A leucine, the first of an adjacent pair on a helix near the N-terminus, is the landmark of this site on a bacterial carboxymuconolactone decarboxylase. The binder is a nanobody, numbered sequentially rather than by an antibody scheme.

Target sequence: MSDKPSGAQLLYGDIAPRLAGFSDNVLYKEVWGNDTLSPRDRSLITCAALVVLGRTEQMPVHFPKAMENGVSQEEMAEMITHLAFYAGWPTSVSAIQRLKEVVQE

Starting nanobody: QWQLVESGGGLVQAGGSLRLSCTASGFTLRFYGVGWYRQTAGNEREWVAFISSGGLTRYADSVKGRFTISRDNAKNTVYLQMNSLKPEDTAVYYCATWSDGYPEPSSWGQGTPVTVSS

Predicted starting complex, target first:
């Protein structure tokens, strides 16, 4: 297959084929496919985890995806603001700067 | 508001070259992987090339060695340099963005037609 490789296959499937397979078949098909949480709620949770863990490299990709899934820019900013009180002020400042780059550039 | 616009398509003789451009407006392309796809009449879109936000490149077997994808983040643009063109490269070429490891592209351009005559 496929004339339509997945993002995981393109990024790392040559080196980590099992990881790419789990990404496509478990993470996105099964976990994100389960409707107990909406795609919006799952995106908000994922973004919150990235903020708390300081994953600034992944934020510019996931923040826009959350907005595609229905989280407004204002809600993203509020999530980051909320997390300053639980995960630390510098953590949230770093995340706000990434959100600003995504929405203002 | 968010747009991808392809350009650079046209008519070219077999063995010739073209450079396609994919320019984003309303958002910053540097955060995205970008793929090129092509479509002939009556068929599904076929993946051609990919460049990650970090510059990793990948190519379909049918174009390896002939096509080169590149990005210029300062110009918010991704290029597809197509050399040694063959009639079977005739198609409408589309660019699309990739959100990290997501399974499918998230945004598409309108396409630019390429015709390679013998």
């Amino acid at each position: 297959m496929s004339d339509k490789p997945s993002g995981a296959q393109l990024l790392y499937g040559d080196i980590a084929p099992r990881l790419a397979g789990f990404s496509d078949n478990v993470l996105y098909k099964e976990v994100w496919g389960n409707d107990t949480l909406s795609p919006r709620d799952r995106s908000l949770i994922t973004c919150a985890a990235l903020v708390v863990l300081g994953r600034t490299e992944q934020m510019p990709v996931h923040f826009p995806k959350a907005m595609e899934n229905g989280v407004s820019q204002e809600e993203m900013a509020e999530m980051i603001t909320h997390l300053a009180f639980y995960a630390g002020w510098p953590t949230s400042v770093s995340a706000i700067q990434r959100l600003k780059e995504v929405v203002q550039e | 508001q968010w747009q991808l616009v392809e350009s650079g398509g046209g008519l070219v003789q077999a063995g010739g070259s073209l450079r396609l451009s994919c320019t984003a407006s309303g958002f910053t392309l540097r955060f995205y992987g970008v793929g090129w796809y092509r479509q002939t009449a009556g068929n599904e879109r076929e993946w051609v090339a990919f460049i990650s936000s970090g510059g990793l490149t990948r190519y379909a077997d049918s174009v390896k060695g002939r096509f080169t994808i590149s990005r210029d983040n300062a110009k918010n643009t991704v290029y597809l340099q197509m050399n040694s063109l063959k009639p079977e490269d005739t198609a409408v070429y589309y660019c699309a963005t990739w959100s990290d490891g997501y399974p499918e592209p998230s945004s598409w351009g309108q396409g630019t037609p390429v015709t390679v005559s013998s």

Every structure and outcome here is computed, and none has been confirmed by experiment. Each variant is built on the best design so far, called the reference. Substitutions are always in the binder, and the residues they contact belong to the target.

Could Tyr32→Leu in CDR1, with Trp98→Ser and Tyr102→Trp in CDR3, give the binder a tighter hold? No, the predicted hold is looser, and the starting design remains the reference. Trp102 adds contacts with the target's Trp32 and His62, but Leu32 loses Pro64, and Ser98 gives up the packing against Ser6, Gly7 and Leu10. Losing two aromatic rings may outweigh enlarging a third.

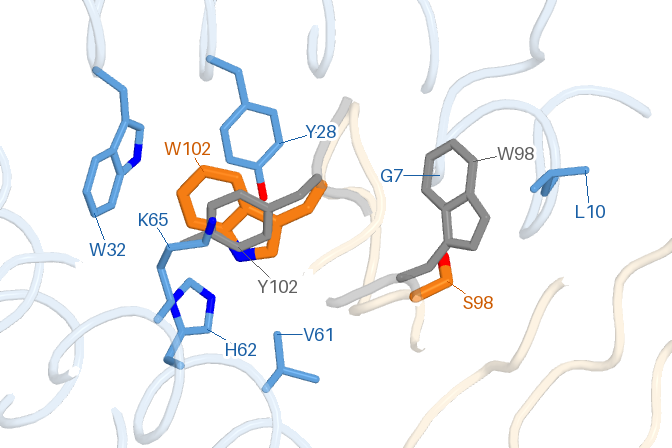
Tyr102→Trp and Trp98→Ser (old side chains gray, new ones orange) appear with target residues in blue, including Gly7, Leu10 and Trp32. In every panel, a dashed line is a polar contact in that particular model; a bond that most other predictions lack is treated as absent in the text.

Do Ser99→Tyr, Asp100→Gly and Tyr102→Phe, all in CDR3, reduce the binder's affinity? No, they raise the predicted affinity, and this variant becomes the reference. Where serine only grazed Val61, Tyr99 lies against Pro64 and Lys65 and hydrogen-bonds to Glu68. Gly100 gives up packing on Val61, while Phe102 keeps Tyr28 and Lys65 and adds Trp32, Val61 and His62. Both rings plausibly bury more nonpolar surface, though no substitution can be credited alone.

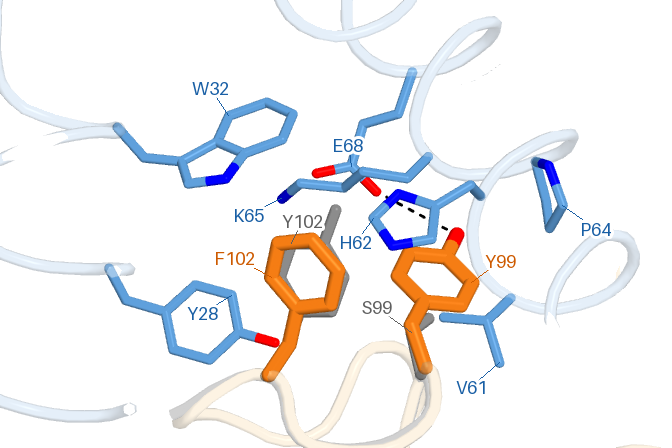
Tyr102→Phe and Ser99→Tyr are shown with the target's Tyr28, Trp32, Pro64 and Glu68.

Would the Thr28→Lys variant bind better or worse than the reference? Neither; it is predicted to bind about the same and is not kept. Both CDR1 side chains merely brush the target's acidic C-terminal end, and lysine forms no salt bridge there.

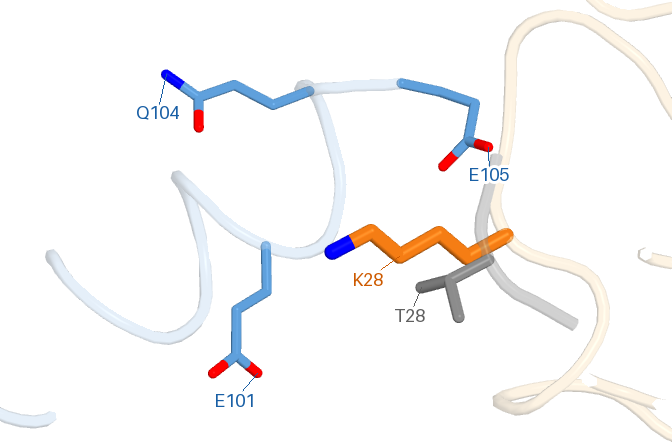
Thr28→Lys is shown with the target's Glu101, Gln104 and Glu105.

Could Trp98→Tyr, Tyr99→Ile and Ser106→Val in CDR3 tighten the hold? No, the modelled hold is far looser, so the reference stands. Tyr98 still covers Gly7 and Leu10, and Val106 reaches Glu68, but Ile99 cannot hydrogen-bond to that glutamate. The binder's Arg30 also loses its salt bridge to Glu101. The new contacts apparently fail to replace these polar links.

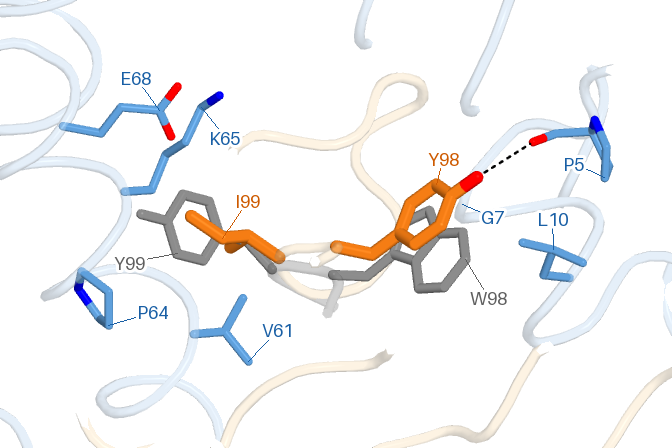
Tyr99→Ile and Trp98→Tyr appear with the target's Gly7, Leu10, Pro64 and Glu68.

Do Gly26→Asn in CDR1 and Tyr99→Met and Gly100→Leu in CDR3 reduce affinity? Yes, computed affinity falls, and they are dropped. Asn26 finds no lasting partner, and Met99 loses Lys65 and Glu68. Leu100 reaches Leu11, but the binder's neighboring Gly101 loses its backbone hydrogen bond to Ala8, suggesting that the loop sits less well.

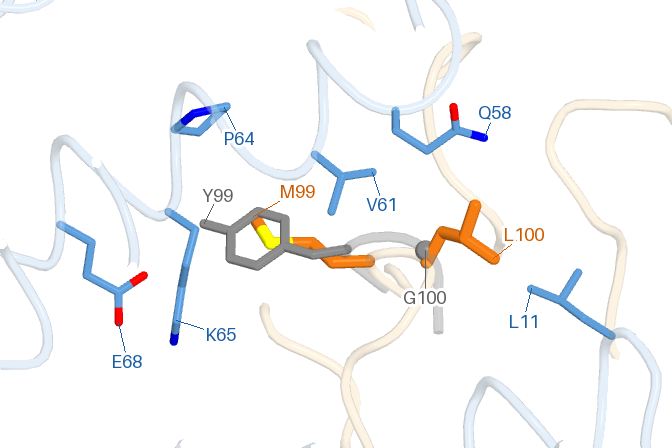
Tyr99→Met and Gly100→Leu are drawn with the target's Leu11, Val61, Pro64 and Glu68.

Would a variant with Phe50→Met and Ser52→Lys in CDR2 bind better or worse? Far worse than the reference, by prediction, so it is set aside. Phe50 spans Leu10 and Leu11, the target's leucine pair, whereas methionine covers only Leu10. Lys52 meets Leu11 and hydrogen-bonds to its backbone, but two flexible chains may be a poor replacement for one rigid ring.

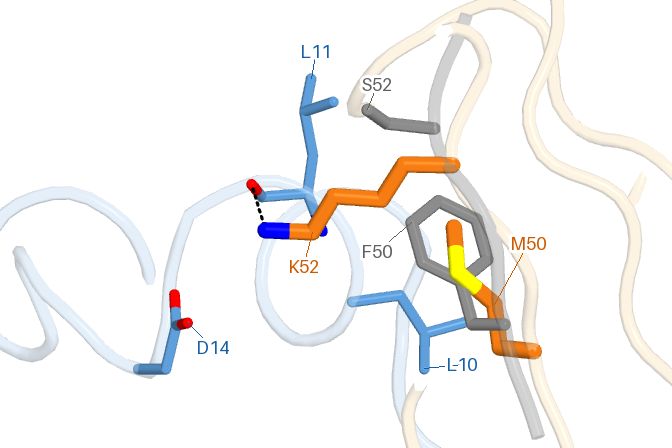
Phe50→Met and Ser52→Lys appear with the target's Leu10, Leu11 and Asp14.

Could Thr28→Ser in CDR1 give a tighter hold? No, the predicted hold stays similar, and threonine remains. It only skims Glu101 and Gln104, so serine, which makes no steady contact, seems to have little to lose.

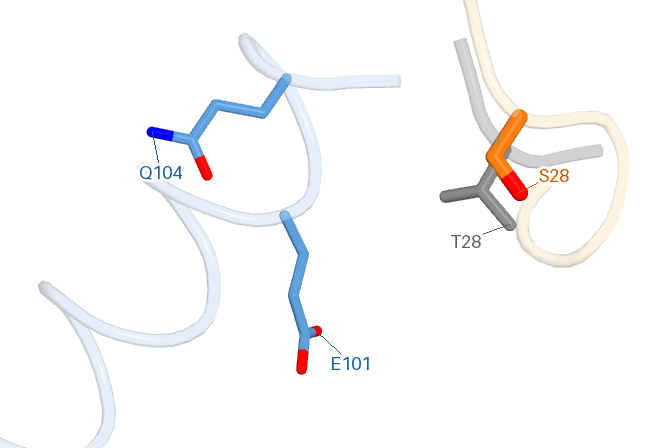
Thr28→Ser is shown with the target's Glu101 and Gln104.

Does Phe31→Arg in CDR1 reduce affinity? Yes, it lowers the predicted affinity, and phenylalanine stays. The ring rests on Pro60 and Glu101. Arginine keeps Pro60 and forms a salt bridge with Glu101, but the binder's Arg30 loses its own bridge to that residue. The new charge also lies near the target's Arg98, and repulsion may outweigh the hydrogen bonds gained elsewhere with Glu105.

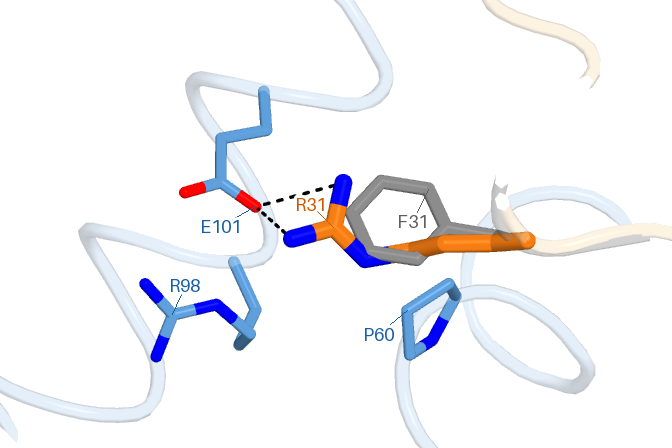
Phe31→Arg is drawn with the target's Pro60, Arg98 and Glu101.

Would the variant with Phe50→Tyr and Ser52→Trp in CDR2 bind the target better or worse than the reference? Far worse, as modelled, so the reference is unchanged. Tyr50 covers only Leu10, with Trp52 taking over Leu11, and the binder's framework Trp47 loses its backbone hydrogen bond to Asp3. Aromatic character alone seems insufficient; the added hydroxyl or bulk may disturb the fit.

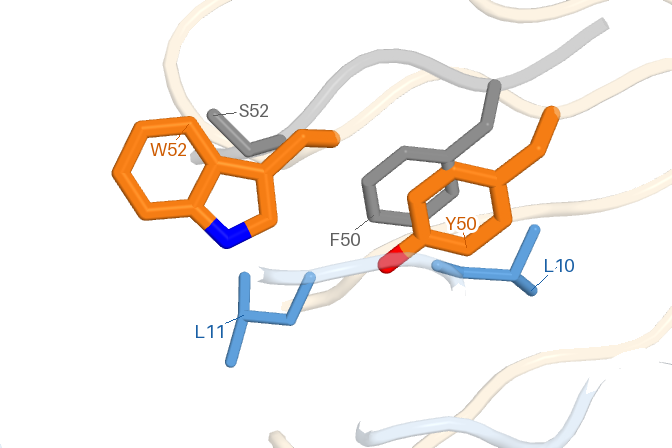
Phe50→Tyr and Ser52→Trp appear with the target's Leu10 and Leu11.

Could Phe50→Val with Ser52→Met strengthen the hold? No, a much looser hold is predicted, and neither is kept. Val50 reaches only Leu10, and although Met52 touches both leucines, the binder's Trp47 loses Leu10 and its bond to Asp3. Contacts from position 52 again appear unable to stand in for those of Phe50.

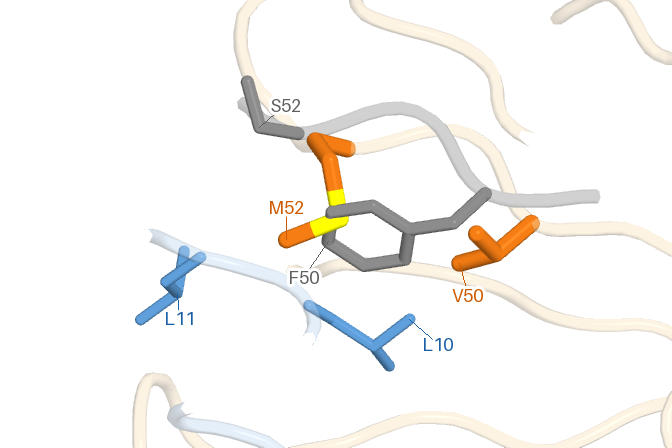
Phe50→Val and Ser52→Met are shown with the target's Leu10 and Leu11.

Do Arg30→Gln in CDR1 and Tyr99→Phe and Gly100→Met in CDR3 reduce affinity? Yes, computed affinity drops sharply, and the reference stands. Gln30 forfeits the salt bridge to Glu101. Phe99 still lies on Pro64 and Lys65 but lacks the hydroxyl that bonds to Glu68. Met100 adds packing against Leu11 and Val61, which apparently cannot compensate.

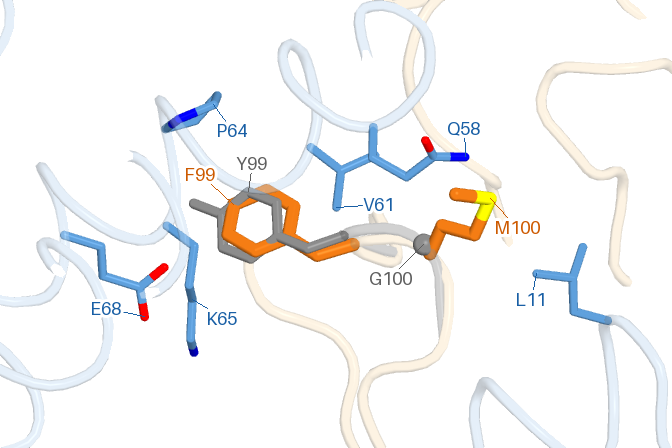
Tyr99→Phe and Gly100→Met appear with the target's Leu11, Val61, Lys65 and Glu68.

Would the Gly26→Gln variant bind better or worse? Neither; predicted binding is about the same, so glycine stays. This CDR1 position lies at the rim of the interface, where glycine grazes Glu105 and glutamine finds no stable partner.

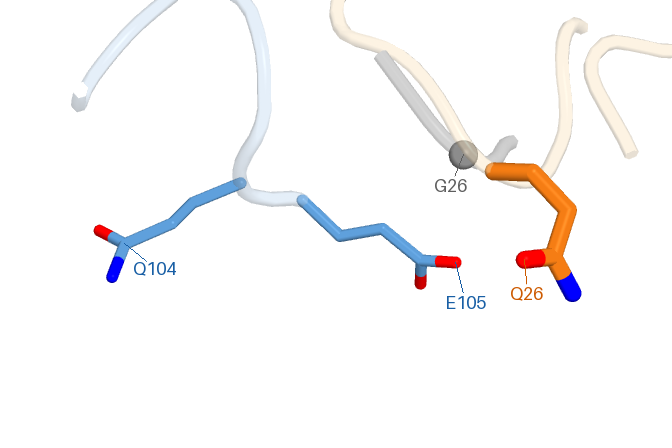
Gly26→Gln is drawn with the target's Gln104 and Glu105.

Could Gly101→Pro in CDR3 give a tighter hold? Yes, the predicted hold is tighter, and this variant becomes the reference. Proline preserves the backbone hydrogen bond to Ala8 and adds packing against Ala8, Leu11 and Tyr12. Its ring probably fills a nonpolar space, and it may also stiffen the loop in a suitable shape.

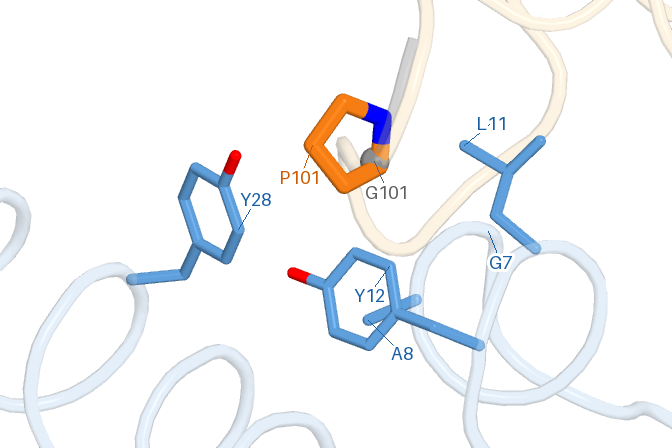
Gly101→Pro is shown with the target's Ala8, Leu11 and Tyr12.

Does Gly100→His, next door, reduce affinity? Yes, modelled affinity falls, and glycine is retained. Glycine touches the target only lightly, whereas histidine hydrogen-bonds to Tyr12 and Ser23. However, the binder shifts: its Phe31 leaves Arg98 and Glu101, and its Tyr32 loses a hydrogen bond to the Pro60 backbone. Making room for a side chain here seems to cost contacts in CDR1.

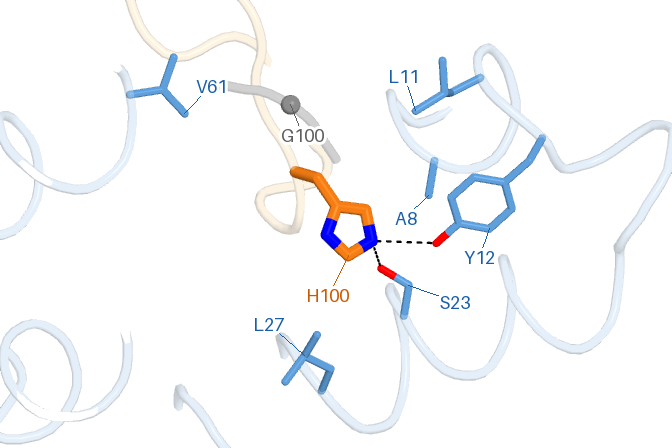
Gly100→His appears with the target's Leu11, Tyr12, Ser23 and Val61.

Would the Tyr99→Glu variant bind better or worse? Worse than the reference, according to the prediction, so tyrosine stays. Glutamate gains a salt bridge with Lys65, but loses the ring's contact with Pro64 and brings negative charge close to Glu68. A neutral aromatic probably suits this patch of mixed charges better.

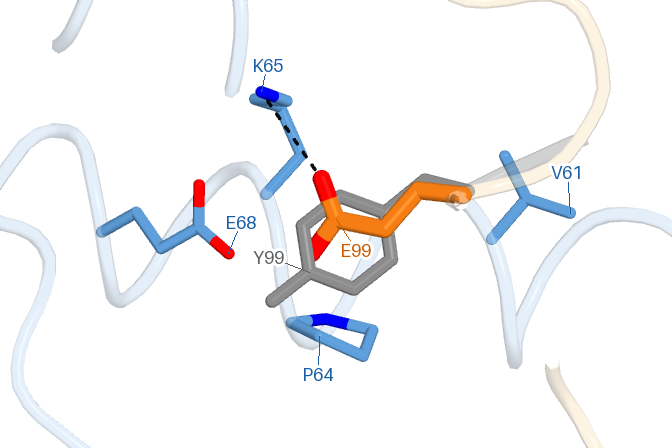
Tyr99→Glu is drawn with the target's Pro64, Lys65 and Glu68.

Could Thr28→Lys in CDR1 with Ser106→Val in CDR3 tighten the hold? Yes, the computed hold is tighter, and both enter the reference. Lys28, much like threonine, only skims Glu101, Gln104 and Glu105, while Val106 grazes Glu68 where serine had no steady contact. Such light contacts do not explain the gain, and Thr28→Lys alone made little difference on an earlier reference.

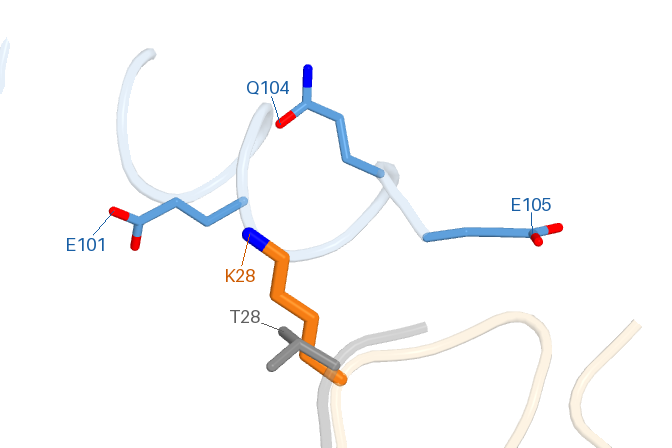
Thr28→Lys appears with the target's Glu101, Gln104 and Glu105.

Do Phe50→Met in CDR2 and Tyr99→Ala and Pro103→Gln in CDR3 reduce affinity? Yes, predicted affinity falls steeply, and they are discarded. In the reference, Phe50 covers the leucine pair, Tyr99 meets Pro64, Lys65 and Glu68, and Pro103 rests on Tyr28. The variant cannot be placed reliably on the target, perhaps because three supports go at once, so its contacts are unknown.

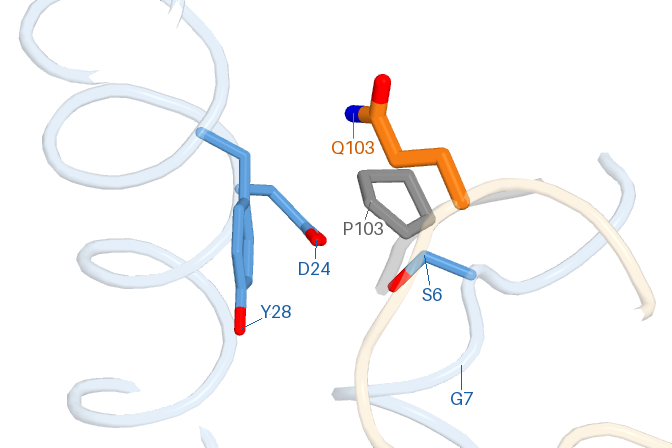
Pro103→Gln is shown with the target's Gly7, Asp24 and Tyr28.

The best design overall carries Thr28→Lys, Ser99→Tyr, Asp100→Gly, Gly101→Pro, Tyr102→Phe and Ser106→Val. It is predicted to bind far better than the starting nanobody, with a confidently modelled interface.

Final sequence: QWQLVESGGGLVQAGGSLRLSCTASGFKLRFYGVGWYRQTAGNEREWVAFISSGGLTRYADSVKGRFTISRDNAKNTVYLQMNSLKPEDTAVYYCATWYGPFPEPVSWGQGTPVTVSS

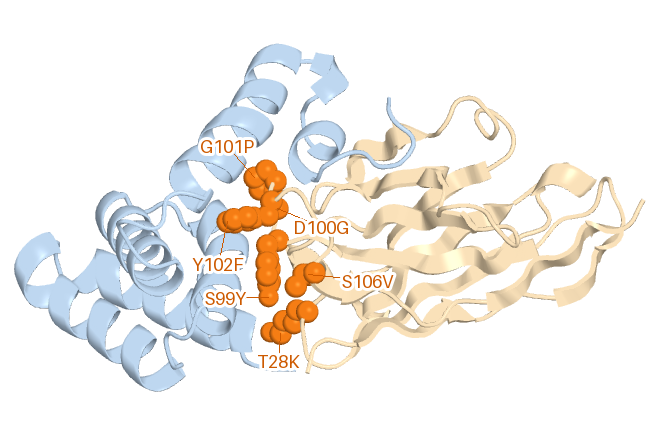
The whole final complex shows the target in pale blue and the binder in pale orange, with side chains that differ from the start as orange spheres.

The predictions favor a binder that covers the target's Leu10 and Leu11 with Phe50, supported on Leu10 by Trp47 and Trp98. In CDR3 they favor tyrosine at 99 for both packing and hydrogen bonding, glycine at 100, and proline at 101. The binder's Phe102 and Pro103 then supply nonpolar rings against the target's Tyr28. In CDR1, aromatic Phe31 and Tyr32 cover the target's Pro60. Around these contacts, the binder's Arg30, Glu44 and Arg58 form salt bridges with the target's Glu101, Lys4 and Asp14, respectively.

The predictions disfavor bulk at binder position 100, replacing Phe50 while enlarging Ser52, and trading the ring at 31 or 99 for a charge that lands beside a like charge on the target.